# Reading an antibody interface on a putative pterin-4-alpha-carbinolamine dehydratase

The antibody Fv covers a strand and an acidic loop on its target, a putative pterin-4-alpha-carbinolamine dehydratase from the Terrabacteria group, along with neighboring hydrophobic side chains. All structures here are computed, and each change in binding is a model's judgment of the interface rather than a measurement.

Target: MSDLSREQCVKPQKGMPPLSGNEVDNLLPLAEGWLVIDSEEVPKLQKTFRFKRYKDALDFVVAVGWAADEQDHHPKITIEYGKVTVEWWTHVINGLHRNDFIMAAKTDEIYRSREDTKPRIS

Starting design: VH: QVQLVQSGAEVVKPGASVKVSCKASGYDEDQPVIHWVRQAPGQGLEWIGSIFVTIGLANYAQKFQGRATLTVDTSISTAYMELSRLRSDDTAVYYCTRPHKEGEKEKRVWGKGTTVTVSS VL: DIVMTQTPLSLSVTPGQPASISCKSSQSFVTIDEYLSLSWYLQKPGQSPQSLIYKVSNLASGVPDRFSGSGSGTDFTLKISRVEAEDVGVYYCGQKVKNISTFGSGTKVEIK

Predicted complex (target, then binder):
């Protein structure tokens, strides 16, 4: 588990510089399975999460949504049958901020904890 | 007014490398990504790759993977494209380009191009 | 990397008449964002390329409204309602899938 999942988001300010190359080099390895995508010429963190049941995917989306609202930092979430795609970025700087990596880590923990604790039907 | 100022023309030998620069100038604080595009004589546009300016992470067309290297130096607002193991068919004009917002609309800013000639 | 196929390769148009250029992607898109990455560019003789259309149908800044773009599935179209002498050049479509951009082969537009 990344220590990032225990951090709290801070309010970014317009004009704040985006992450430096050194900061990214330290953060990217902690975001296992997340990709930096070029979406409308803005870098975003993206990961797809797989589910057997749509209800489990929906529960996951709701949990991520509550975490986002609690941290006042909100993602794009796409739910489909069998998968959820989550994208984090910071619109006020048109790019990636430490908050995005924090929320990626929290998203990963939400996925792992719900997968680990749910009854399985064998 | 935003401009992309590219380095001057280069004549290089086969097997060598070339490094082209692209400096952003003018009043524009939005620098999300720089793209590199080339055009061989009489040919169409060919995308080489792009780099996220603020994080230094690059993407490459399959054809250029392992030969092209994109970097940025944010302290001087300059992006670089290096192409190694040059061949005669790498002779082309090399452009940098980035998005630019004007109110609610967008356009792209293009450099004027850097001619690279590979000759023995 | 995807392949973008443009047709026709060249087009000779009487001034004031309409023109239409097609761009087809070699594969279905994974996301709406990939579909919406389709752009059109014009390269006038001796110049750098310039933007015409972004996000399939949005006019770039400074582009006259005689230009329009549309798309459906993997098929995209650029239309010029009334071709003018200043519209001469080579037109390119471009698209991005999985962070990789690709240009079409180009369509040369000439005045008869």
């Amino acid at each position: 588990m990344s220590d990032l999942s225990r951090e709290q988001c801070v309010k970014p300010q317009k004009g704040m510089p985006p992450l430096s190359g050194n900061e990214v080099d330290n953060l990217l390895p902690l975001a296992e399975g997340w990709l930096v995508i070029d979406s409308e010429e803005v870098p975003k963190l993206q990961k797809t999460f797989r589910f057997k049941r749509y209800k489990d995917a929906l529960d996951f989306v709701v949990a991520v949504g509550w975490a986002a609202d609690e941290q006042d930092h909100h993602p794009k979430i796409t739910i489909e049958y069998g998968k959820v795609t989550v994208e984090w970025w910071t619109h006020v700087i048109n790019g990636l901020h430490r908050n995005d990596f924090i929320m990626a880590a929290k998203t990963d923990e939400i996925y792992r904890s719900r997968e680990d604790t749910k009854p399985r039907i064998s | 007014q935003v401009q992309l100022v590219q380095s001057g023309a280069e004549v290089v030998k086969p097997g060598a490398s070339v490094k082209v620069s692209c400096k952003a100038s003018g009043y524009d604080e939005d620098q999300p990504v720089i793209h590199w595009v080339r055009q061989a004589p009489g040919q169409g546009l060919e995308w080489i790759g792009s780099i996220f300016v603020t994080i230094g992470l690059a993407n490459y067309a399959q054809k250029f993977q392992g030969r092209a290297t994109l970097t940025v130096d944010t302290s001087i607002s300059t992006a670089y494209m290096e192409l190694s193991r040059l061949r005669s068919d790498d002779t082309a004009v090399y452009y940098c380009t980035r998005p630019h917002k004007e109110g609610e609309k967008e356009k792209r800013v293009w450099g004027k191009g850097t001619t690279v000639t590979v000759s023995s | 990397d995807i392949v973008m196929t443009q047709t026709p390769l060249s087009l000779s148009v009487t001034p004031g008449q309409p023109a239409s250029i097609s761009c087809k992607s070699s594969q279905s898109f994974v996301t709406i964002d990939e579909y919406l990455s389709l752009s059109w560019y014009l390269q006038k003789p001796g110049q750098s390329p310039q933007s015409l259309i972004y996000k399939v149908s949005n006019l770039a800044s400074g582009v006259p409204d005689r230009f329009s773009g549309s798309g459906s599935g993997t098929d995209f179209t650029l239309k010029i309602s009334r071709v003018e002498a200043e519209d001469v050049g080579v037109y390119y479509c471009g698209q991005k899938v999985k962070n990789i951009s690709t240009f079409g082969s180009g369509t040369k537009v000439e005045i008869k």

Numbering is sequential along each chain. At the outset, heavy-chain F52, I55 and L57 gather around target V36, while heavy-chain R108 and light-chain K55 and K96 pair with target E41, E40 and D38, respectively.

## Step 1

Q: What does heavy-chain I34S/P99V do?

A: Predicted affinity rises, and this becomes the working design. Residue 34 makes no lasting contact, and V99 rests against target E41 as proline did. Light-chain K96 trades a backbone hydrogen bond with target D38 for a salt bridge to E41, which may explain the gain.

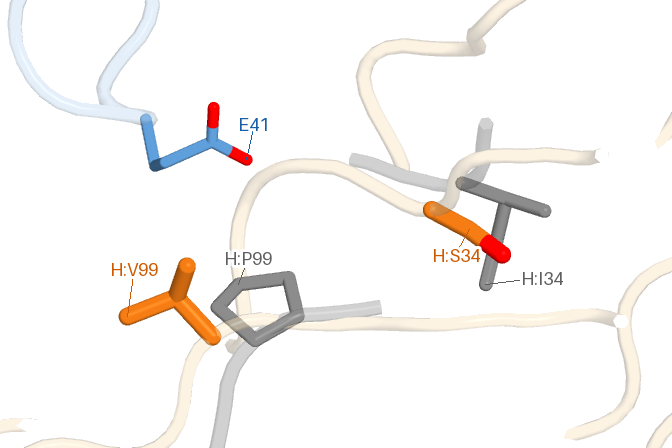
Heavy-chain I34S/P99V near target E41, with old side chains gray, new ones orange and target residues blue. These views use one predicted model apiece and draw its polar contacts as dashes; the text counts only contacts that most of the models share.

## Step 2

Q: How does heavy-chain F52W with light-chain K55Y fare?

A: Computed binding drops sharply, and the model cannot place the antibody reliably. F52 had nestled against target V36, I37, D38 and P43, where tryptophan may be too bulky. Tyrosine also cannot replace K55's salt bridge to target E40.

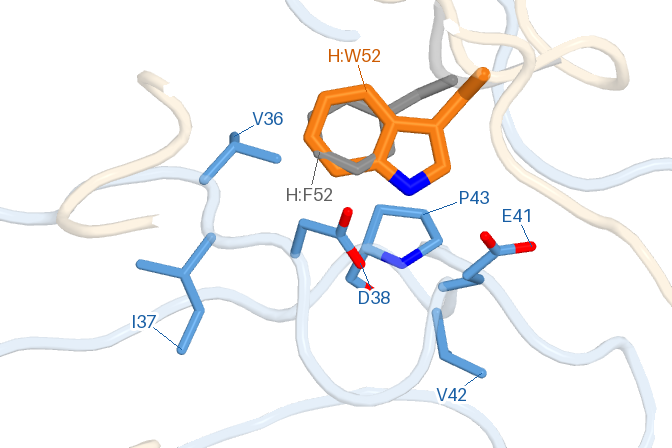
Heavy-chain F52W with target V36, I37, D38 and P43.

## Step 3

Q: What follows from heavy-chain P32L/V33G/I55T?

A: The calculation strongly disfavors it, leaving no dependable complex. P32 and V33 had touched target E41, and I55 had covered target V24 and L96. Glycine and threonine offer less nonpolar surface, a plausible cost.

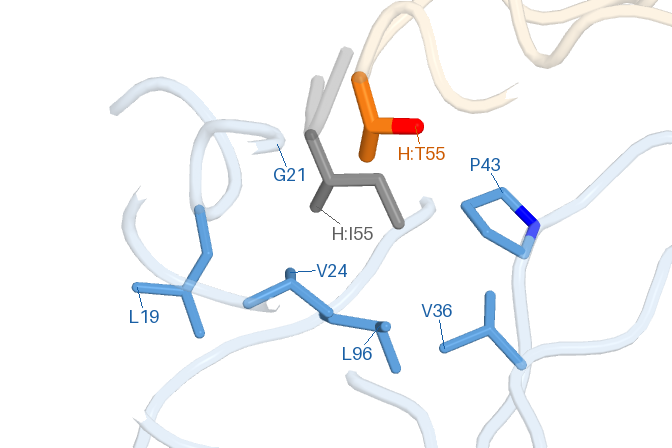
Heavy-chain I55T with target V24, V36, P43 and L96.

## Step 4

Q: What about heavy-chain L57I with light-chain D33P/K55W?

A: Predicted affinity falls. I57 still meets target V36, and W55 still touches target E40. However, the salt bridges from D33 to target K76 and from K55 to E40 vanish, probably outweighing relief from D33's repulsion by nearby acids.

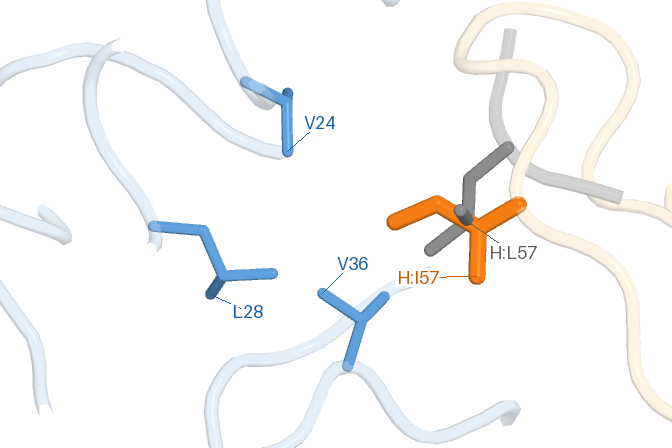
Heavy-chain L57I with target V24, L28 and V36.

## Step 5

Q: How is heavy-chain F52Y/L57I received?

A: Computed binding goes far down, with no trustworthy placement. Both original residues lay against target V36. Since I57 kept that contact in step 4, suspicion falls on tyrosine, whose hydroxyl may fit poorly there.

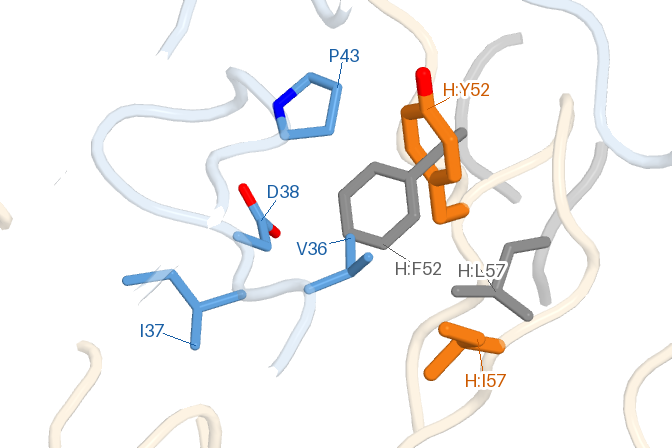
Heavy-chain F52Y/L57I with target V36, I37, D38 and P43.

## Step 6

Q: What happens with heavy-chain D30S and light-chain N99L?

A: Predicted affinity falls steeply, and the binding mode becomes uncertain. D30 only grazed target N94, whereas N99 hydrogen-bonded to the backbone of target V36 and D38. Leucine's side chain cannot make such bonds, so it is the likelier cause.

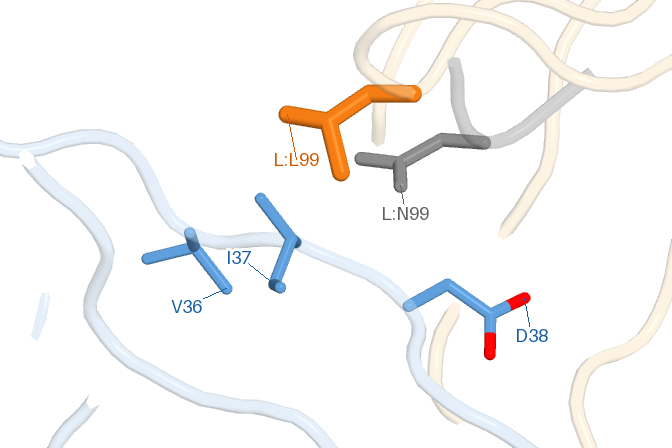
Light-chain N99L with target V36, I37 and D38.

## Step 7

Q: Where does heavy-chain F52V/L57T lead?

A: It is heavily disfavored by the calculation, which settles on no credible arrangement. Both side chains shrink, presumably leaving target V36 and its surroundings poorly covered.

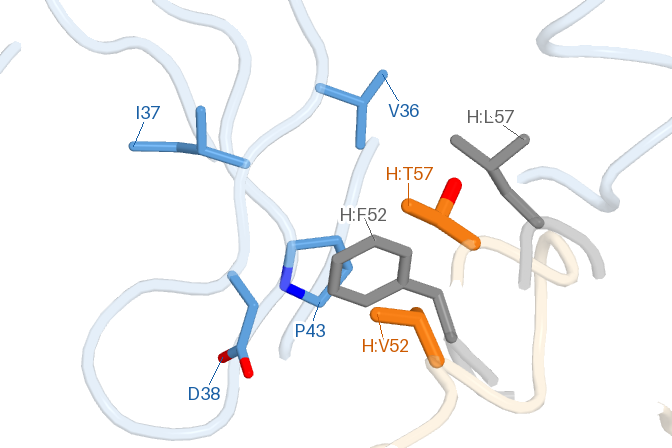
Heavy-chain F52V/L57T with target V36, I37, D38 and P43.

## Step 8

Q: What comes of heavy-chain V33K with light-chain K55T?

A: Computed binding plunges, and no reliable complex emerges. A lysine beside target E41 looks attractive, but it may not fit where compact V33 sat. Threonine meanwhile gives up the charge that paired with target E40.

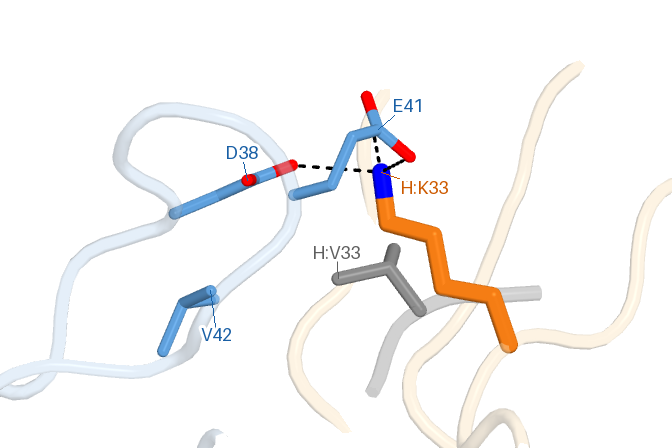
Heavy-chain V33K with target D38, E41 and V42.

## Step 9

Q: What is the effect of heavy-chain T54D/E104D?

A: Predicted affinity declines. Residue 54 exchanges contact with target P18 for a hydrogen bond to target N94, and the antibody shifts. Residue 104 has no stable partner either way. The new bond may not repay the lost nonpolar contact.

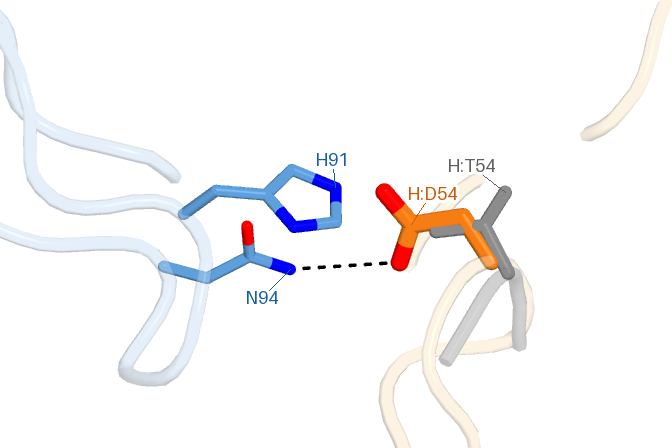
Heavy-chain T54D with target H91 and N94, the old binder overlaid on the new pose.

## Step 10

Q: How about heavy-chain V99A with light-chain L36K?

A: Computed binding goes up, and both substitutions join the working design. A99 still touches target E41, while residue 36 remains without a steady contact. Heavy-chain D30 gains a hydrogen bond to target N94, and heavy-chain Q31 reaches target P43, suggesting an indirect benefit.

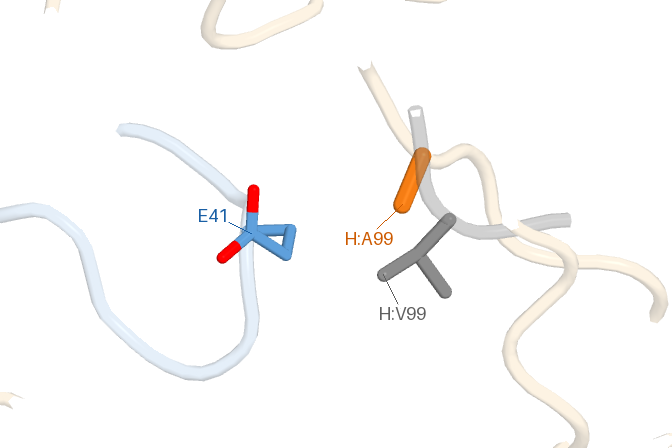
Heavy-chain V99A beside target E41.

## Step 11

Q: What does light-chain I32N/Y35N bring?

A: The calculation disfavors it. Neither position engages the target consistently, before or after, so the effect seems indirect. Heavy-chain D30 and H35 lose hydrogen bonds to target N94 and E41, although light-chain K96 regains its bond to the target backbone.

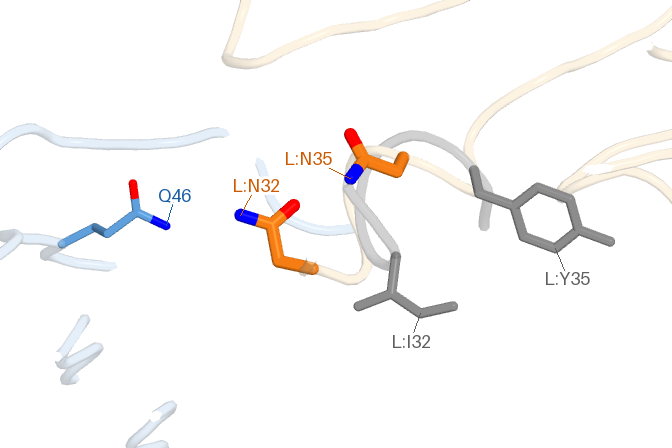
Light-chain I32N/Y35N with target Q46.

## Step 12

Q: How does heavy-chain I55S/L57K perform?

A: Predicted affinity goes down. I55 had covered target V24, P43 and L96, but serine merely brushes target L19, S20 and G21. K57 leaves target V36 for a salt bridge with target D25, and the antibody moves. Hydrophobic coverage appears worth more than that charge pair.

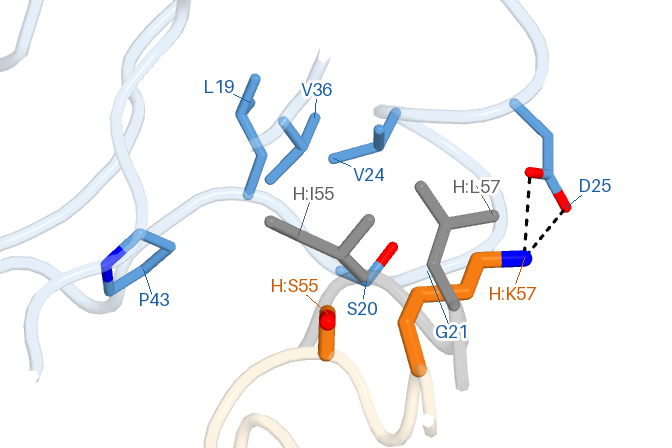
Heavy-chain I55S/L57K with target G21, V24, D25, V36 and P43.

## Step 13

Q: What results from heavy-chain F52L/R108G?

A: Computed binding falls a long way, and the antibody's position is unresolved. Leucine lacks the flat ring that lay over target V36 and P43, and glycine removes R108's salt bridge to target E41. Either loss could matter.

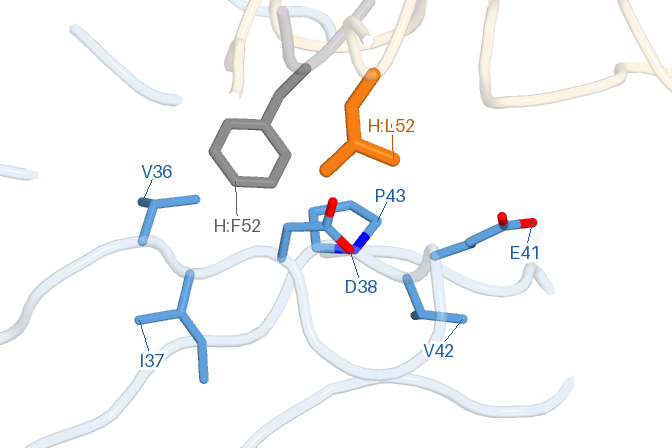
Heavy-chain F52L with target V36, I37, D38 and P43.

## Step 14

Q: What does heavy-chain P32G with light-chain E34G/Y35N do?

A: The calculation favors it, and the working design takes up all three. G32 and N35 now skim target E41 and E40, while G34 makes no steady contact. Heavy-chain V33 gains a backbone hydrogen bond to E41, and light-chain I32 settles against target T78 and T85, though the heavy-chain D30 and Q31 contacts from step 10 disappear. The glycines may let the loops adjust, and removing E34 may ease repulsion from this acidic surface.

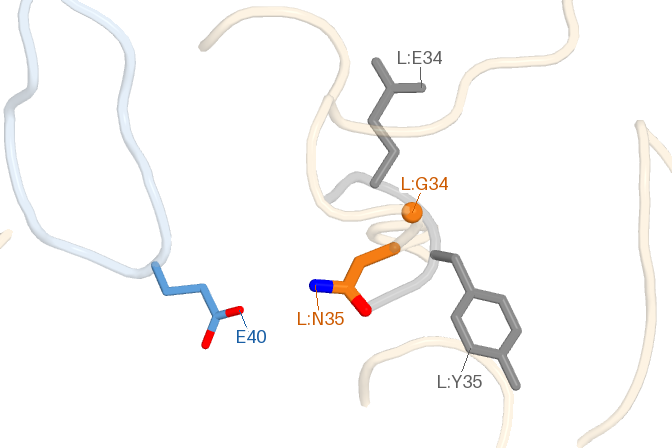
Light-chain E34G/Y35N near target E40.

## Step 15

Q: What happens with heavy-chain D28S and light-chain I32N?

A: Predicted affinity drops. Residue 28 has no persistent contact in either form. N32 loses isoleucine's hold on target T78 and T85, whose methyl groups probably suit a nonpolar neighbor.

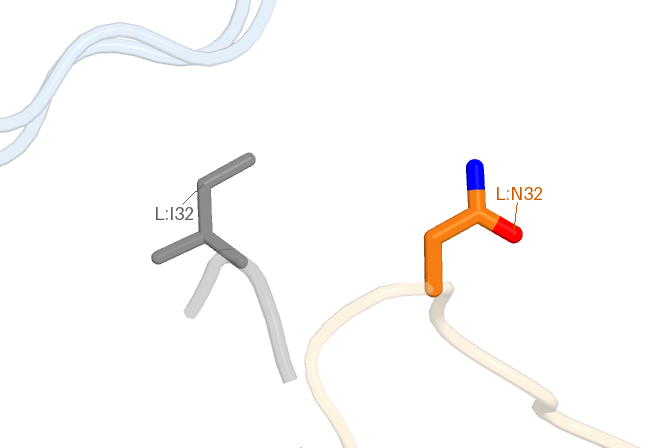
Light-chain I32N, with the old binder overlaid on the new pose and no target residue close enough to draw.

## Step 16

Q: And light-chain T31D/I32N/K98V?

A: Computed binding goes down sharply. N32 now hydrogen-bonds to target T78 and E87 and touches target T85. D31 finds no partner, V98 only grazes target L35, and light-chain K96 loses its close fit against target D38. These contacts hardly explain so large a fall, though added net negative charge may contribute.

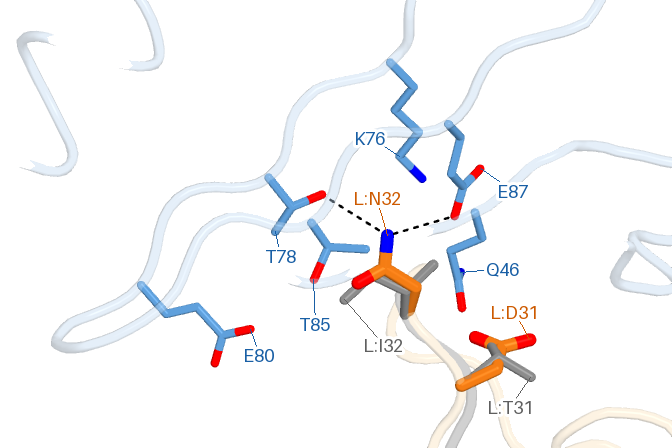
Light-chain T31D/I32N with target K76, T78, E80, T85 and E87.

## What this target asks of a binder

The best design comes from step 14 and carries heavy-chain P32G/I34S/P99A and light-chain E34G/Y35N/L36K. Its predicted binding is far better than the starting design's, with moderate confidence in the modelled interface.

Final design: VH: QVQLVQSGAEVVKPGASVKVSCKASGYDEDQGVSHWVRQAPGQGLEWIGSIFVTIGLANYAQKFQGRATLTVDTSISTAYMELSRLRSDDTAVYYCTRAHKEGEKEKRVWGKGTTVTVSS VL: DIVMTQTPLSLSVTPGQPASISCKSSQSFVTIDGNKSLSWYLQKPGQSPQSLIYKVSNLASGVPDRFSGSGSGTDFTLKISRVEAEDVGVYYCGQKVKNISTFGSGTKVEIK

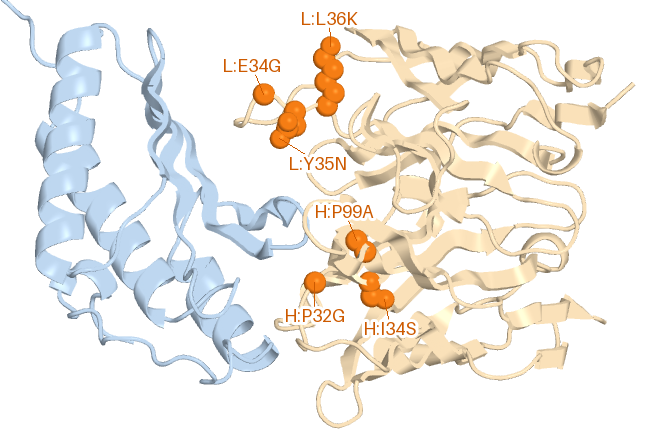
The final complex, with the target pale blue, the binder pale orange and side chains that differ from the start as orange spheres.

Every step combines substitutions, so individual preferences are inferences. The predictions favor hydrophobic cover over target V24, V36 and P43, supplied by heavy-chain F52, I55 and L57. Every variant replacing F52 fares much worse.

For target D38, E40 and E41, they favor positive partners: light-chain K96, light-chain K55 and heavy-chain R108. Compact heavy-chain V33 and A99 also sit against E41. Light-chain N99 provides hydrogen bonds to the target backbone, light-chain D33 pairs with target K76, and light-chain I32 offers a nonpolar face to target T78 and T85.

The calculations argue against removing these salt bridges or exchanging nonpolar contacts for polar ones, even when a new bond forms. The favored changes lie at or beside the edges of these contacts and leave the main anchors in place.